Interviewer: What chemical problem does this site pose?

Designer: A binder must cover a helical surface rich in arginine and lysine, with a few acidic and hydrophobic side chains among them. Those charges are comfortable in water, and burying them has a cost. The target is a ribosomal protein eL8/eL30/eS12/Gadd45 domain-containing protein from Eubacteriales. None of these binders has been made or tested; structures and outcomes alike are computed.

Interviewer: The target sequence is: MNDKIYNLLGFAMKAGVIASGEDTCRIEIRKNRVNLVLLADDASVNSKKTFHDKTTYRKIPLRIIGTKNTLGAAIGKGSRAVVAIKDKGFANKLMELIDEEGKGL

The starting minibinder, 91 residues long, is: MSKDKKLIKKLLKKVKKLYKKVSKLSEEELSDELDALITFGSPIRKSSDDEEVKDHMYNVIDLLDDANYESADPKKILKKPIKKIEKFLKQ

Tell me what D62W does to affinity for the target.

Designer: It lowers predicted affinity. Asp62, on binder helix 3, forms salt bridges with the target's Arg26 and Lys54. Tryptophan replaces that charge with bulk, a likely cause, though the variant has no reliable modelled placement.

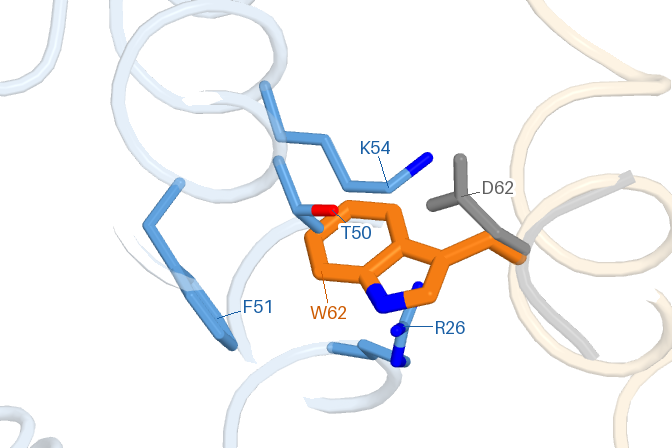
D62W is laid onto the earlier pose, with the old side chain gray, the new one orange, and target residues Arg26, Thr50, Phe51 and Lys54 blue. Each close-up shows one of several predicted models, with close polar atoms joined by dashes; some don't hold up in repeat predictions, and the text doesn't count them.

Interviewer: If Y58R and D65Y were the only differences, would binding remain the same?

Designer: No, it is predicted to decrease. On helix 3, Tyr58 hydrogen-bonds to target Glu22, Arg26 and Thr50, while Asp65 pairs with target Arg30 and Lys54. Adding a cation and removing an anion probably suits this basic patch poorly, but the new contacts are uncertain and neither edit can be singled out.

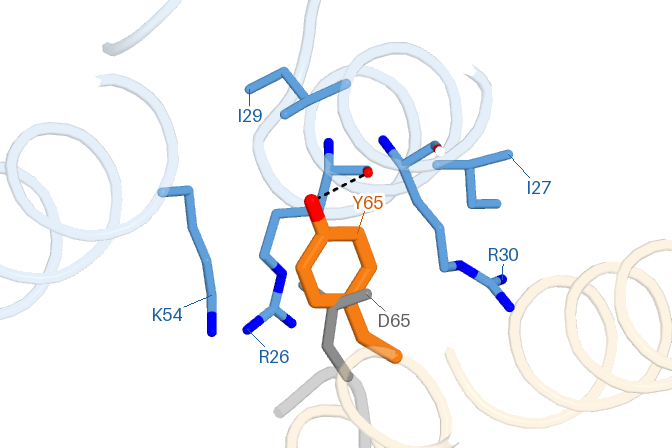
D65Y is shown with target Arg26, Arg30 and Lys54.

Interviewer: Sort S31W into one of three bins: stronger binder, weaker binder, or no change.

Designer: Weaker binder, by prediction. Ser31, on helix 2, hydrogen-bonds to target Arg30. A large indole may not fit there, although the model cannot say where this variant sits.

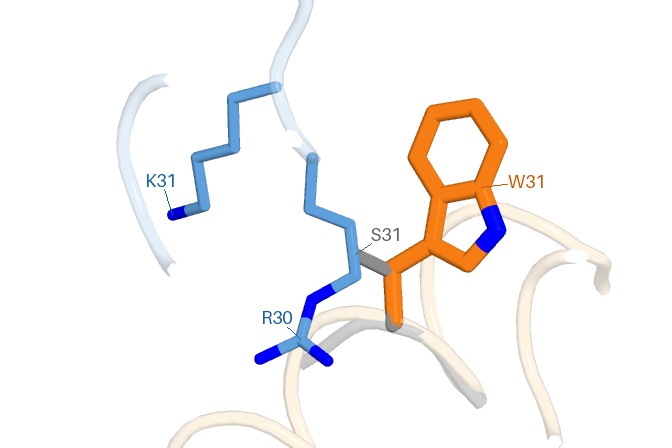
S31W is shown with target Arg30 and Lys31.

Interviewer: Does Y69W help or hurt?

Designer: It hurts predicted binding. Tyr69, in the loop after helix 3, lies against target Arg30, Lys54, Tyr57 and Arg58. The tryptophan variant settles into no dependable arrangement, so being aromatic is apparently not enough.

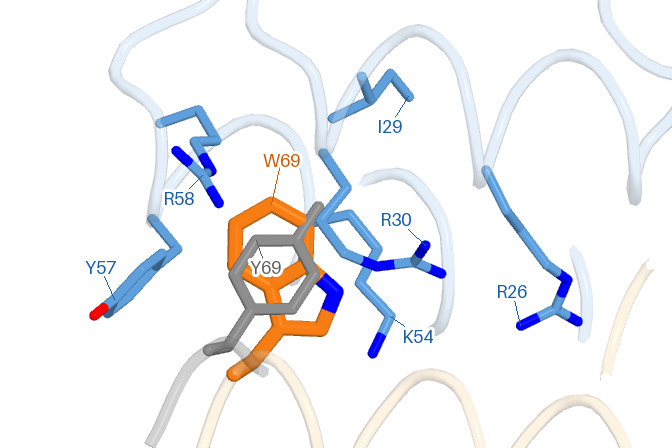
Y69W is shown with target Arg30, Lys54, Tyr57 and Arg58.

Interviewer: What do T39L and S71D together do to affinity?

Designer: They raise it in the prediction, and both enter the working design. On helix 2, Thr39 only grazes target Ile27, whereas Leu39 makes a hydrophobic contact with it. In the loop, Ser71 has no lasting partner, whereas Asp71 hydrogen-bonds to target Tyr57. Either edit, or both, could supply the gain.

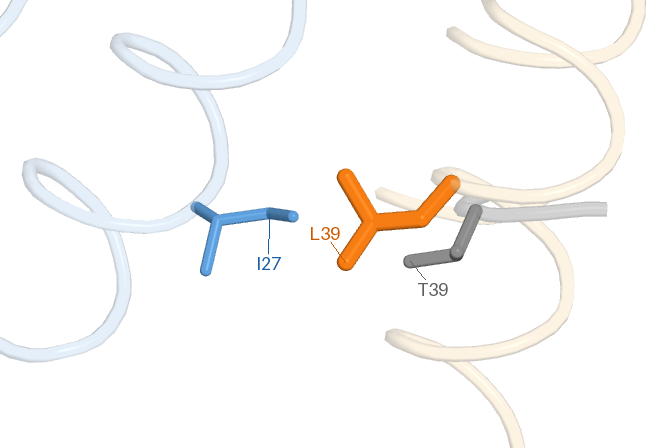
T39L is shown with target Ile27.

Interviewer: If P81I were the only difference from that working design, would binding stay the same?

Designer: No, it is expected to increase, so the edit is kept. Neither proline nor isoleucine at this helix 4 position consistently touches the target, and the binder's Ile38 and Leu39 lose their packing against target Ile27. The contacts do not explain the gain.

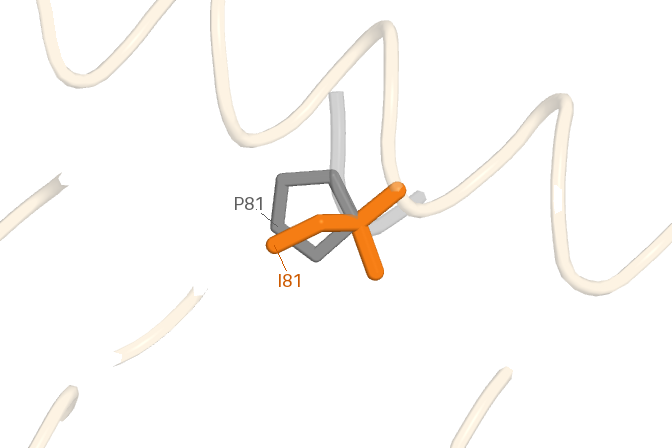
P81I is shown with no target residue close enough to draw.

Interviewer: Which bin takes D35E with S42A: stronger, weaker or unchanged?

Designer: Much weaker, as computed. On helix 2, Asp35 rests against target Ile27 and pairs with Arg30, while Ser42 hydrogen-bonds to target Asp23. Glutamate keeps the charge but lengthens its reach, and alanine removes a hydroxyl. Either might be responsible, and no trustworthy complex emerges.

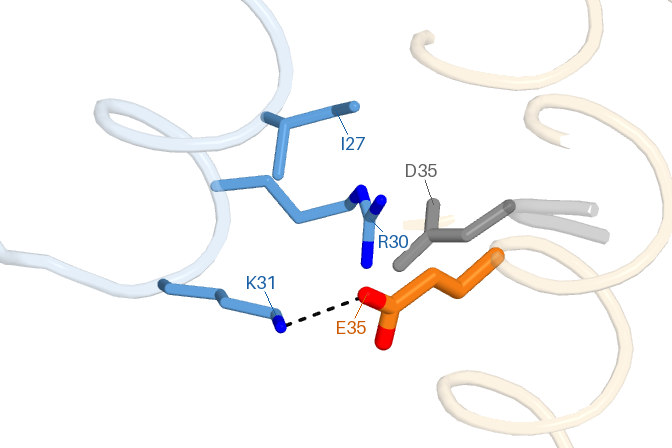
D35E is shown with target Ile27, Arg30 and Lys31.

Interviewer: Does S42T with E70R help or hurt?

Designer: The pair hurts predicted binding badly. Threonine keeps a hydroxyl like the one Ser42 offers target Asp23, but adds a methyl branch. Glu70, in the binder's loop, forms a salt bridge with target Arg58, which an arginine could repel. The variant's placement is uncertain, and this round cannot separate the two effects.

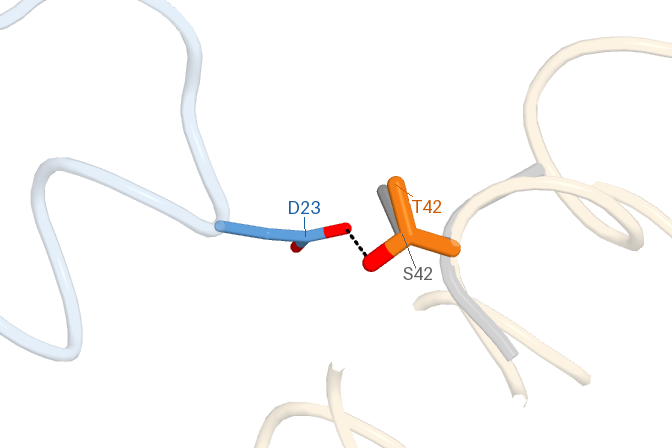
S42T is shown with target Asp23.

Interviewer: Tell me what I38R does to affinity.

Designer: It lowers modelled affinity sharply. In the working design, Ile38 on helix 2 only brushes target Asp23, so lost contacts explain little. Arginine might crowd the interface or bring positive charge too near target Arg30, but there is no reliable structure to confirm that.

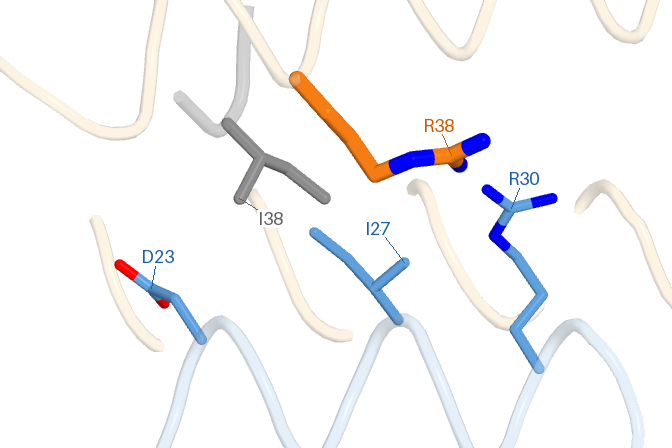
I38R is shown with target Asp23, Ile27 and Arg30.

Interviewer: With S42N alone, would binding remain the same?

Designer: No, it is predicted to fall steeply. Asn42 hardly reaches target Asp23, so serine's hydrogen bond is gone, as is the salt bridge from binder Arg45 to that aspartate. Binder Asp62 also trades packing against target Arg26 for contact with Thr50. I infer that serine's small size matters along with its polarity, which also fits the rounds containing alanine and threonine.

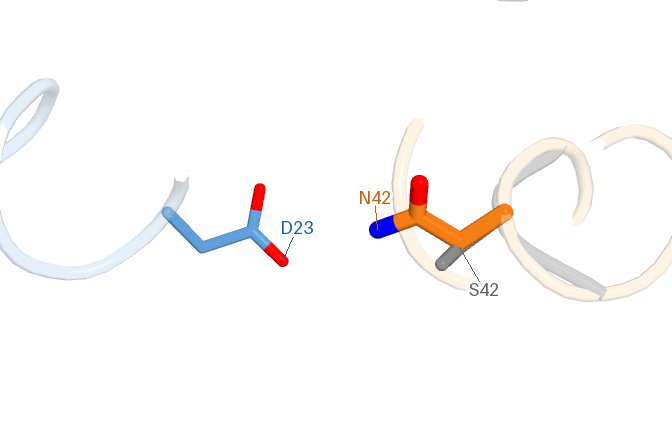
S42N is shown with target Asp23, the old binder laid onto the new pose.

Interviewer: Sort D65Y with D66Q: stronger, weaker or no change?

Designer: A far weaker binder, by prediction. Both helix 3 aspartates pair with target Lys54, and Asp65 also pairs with target Arg30. Neutral replacements cannot form those salt bridges, which probably matters, though the new arrangement is unresolved and neither edit is isolated.

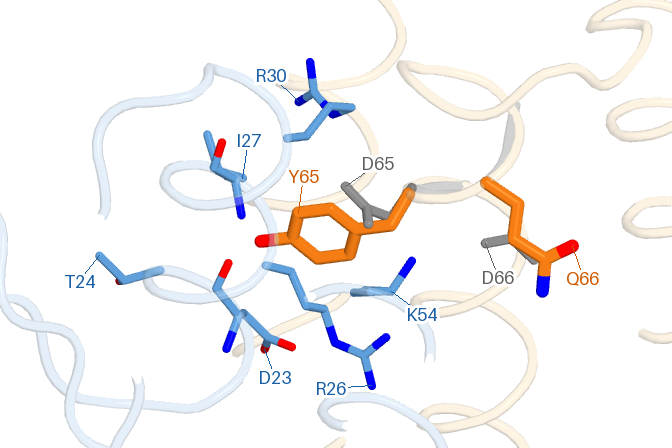
D65Y and D66Q are laid onto the earlier pose, with target Arg26, Arg30 and Lys54.

Interviewer: Does I61L help or hurt?

Designer: It hurts computed binding. Ile61, on helix 3, sits against target Arg26, while leucine only skims that residue and Asp23. Binder Asp62 loses its packing against the same arginine, and binder Arg45 now has that like charge close by. The two side chains are equal in size, so branching seems to matter.

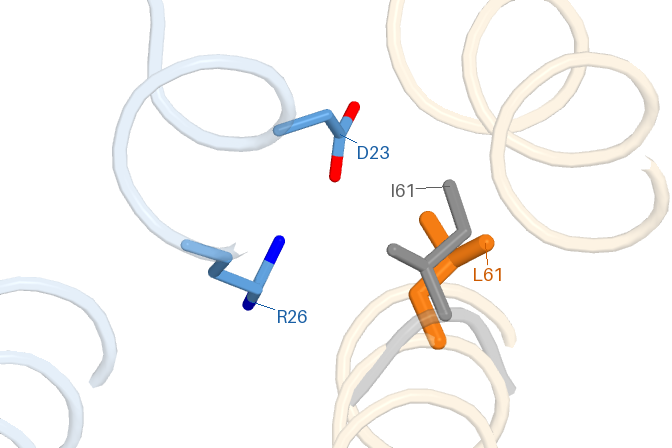
I61L is shown with target Asp23 and Arg26.

Interviewer: What does N68G do to affinity?

Designer: It raises predicted affinity greatly and joins the working design. Asn68, at the end of helix 3, leans on target Arg30, which glycine scarcely meets. Elsewhere, contacts present at the start return: binder Ser31 hydrogen-bonds to target Arg30, Asp32 pairs with target Lys31, and Ile38 meets target Ile27. Removing the side chain may let helix 2 seat better.

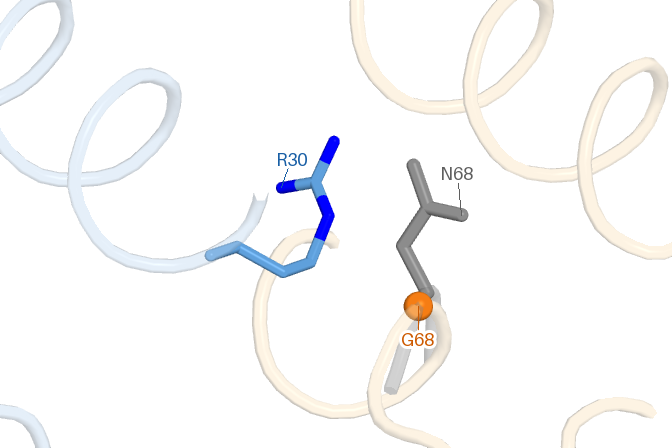
N68G is shown with target Arg30.

Interviewer: If E70Q were the only difference, would binding remain the same?

Designer: Yes, it is predicted to stay about the same. The loop's salt bridge to target Arg58 becomes a hydrogen bond, suggesting that a neutral polar partner suffices here. The working design keeps Glu70.

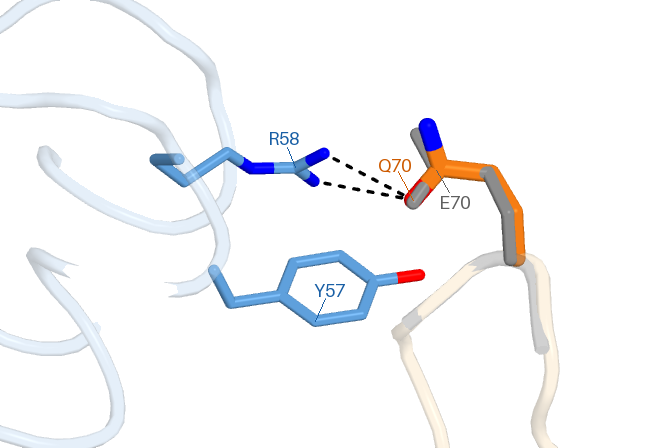
E70Q is shown with target Tyr57 and Arg58.

Interviewer: Which bin does Y69Q belong in?

Designer: Far weaker, as modelled. Tyr69 spreads across target Arg30, Tyr57 and Arg58. Glutamine offers only a hydrogen bond to Arg58, and binder Ser31 loses its bond to target Arg30. Taken with the tryptophan round, this suggests that the loop needs a ring of about tyrosine's size.

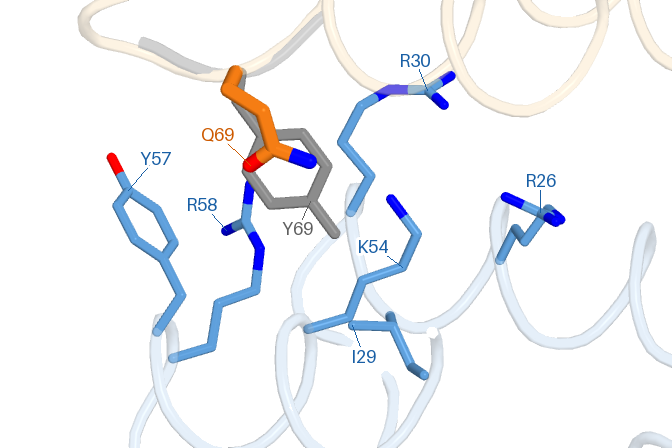
Y69Q is shown with target Arg30, Tyr57 and Arg58.

Interviewer: Does G68E help or hurt?

Designer: It hurts predicted binding severely. Unlike glycine, glutamate lies against target Arg30 and forms a salt bridge with it. Yet on helix 2, Ser31 lets go of target Arg30, Asp32 of target Lys31, and Asp35 of target Ile27. As with asparagine, a side chain here appears to gain a local contact at that helix's expense.

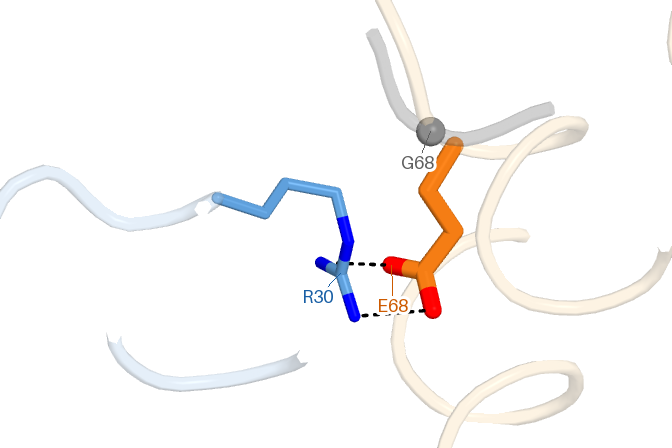
G68E is shown with target Arg30.

Interviewer: Which design ranks highest overall?

Designer: The one carrying T39L, S71D, P81I and N68G. It is predicted to bind far better than the start, and its interface is modelled with confidence. Its sequence is: MSKDKKLIKKLLKKVKKLYKKVSKLSEEELSDELDALILFGSPIRKSSDDEEVKDHMYNVIDLLDDAGYEDADPKKILKKIIKKIEKFLKQ

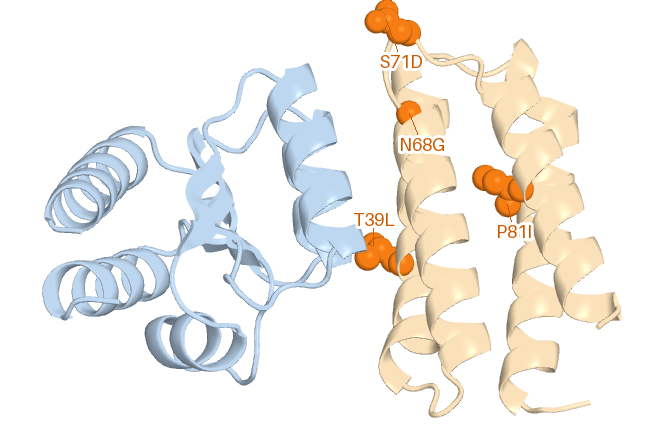
The final complex shows the target pale blue and the binder pale orange, with side chains that differ from the start as orange spheres.

Interviewer: So what does this target want from a binder?

Designer: The predictions favor carboxylates facing its basic residues: binder Asp32 and Asp35 toward target Lys31 and Arg30, and Asp62, Asp65 and Asp66 toward target Arg26, Arg30 and Lys54. Target Asp23 is served by the binder's small Ser42 and positive Arg45.

For shape, they favor binder Ile61 against target Arg26, binder Tyr69 across target Arg30, Tyr57 and Arg58, and glycine at binder position 68. The best design also sets Ile38 and Leu39 against target Ile27 and makes hydrogen bonds through Tyr58 and Asp71, though of these only position 38 is varied alone. Binder Ile81 is favored for reasons the contacts leave open, and position 70 tolerates glutamine.

They disfavor tryptophan at binder positions 31, 62 and 69, arginine at 38, and neutralizing the acids of helix 3. Even a new salt bridge is worth avoiding when, as at position 68, it comes with the loss of neighboring contacts.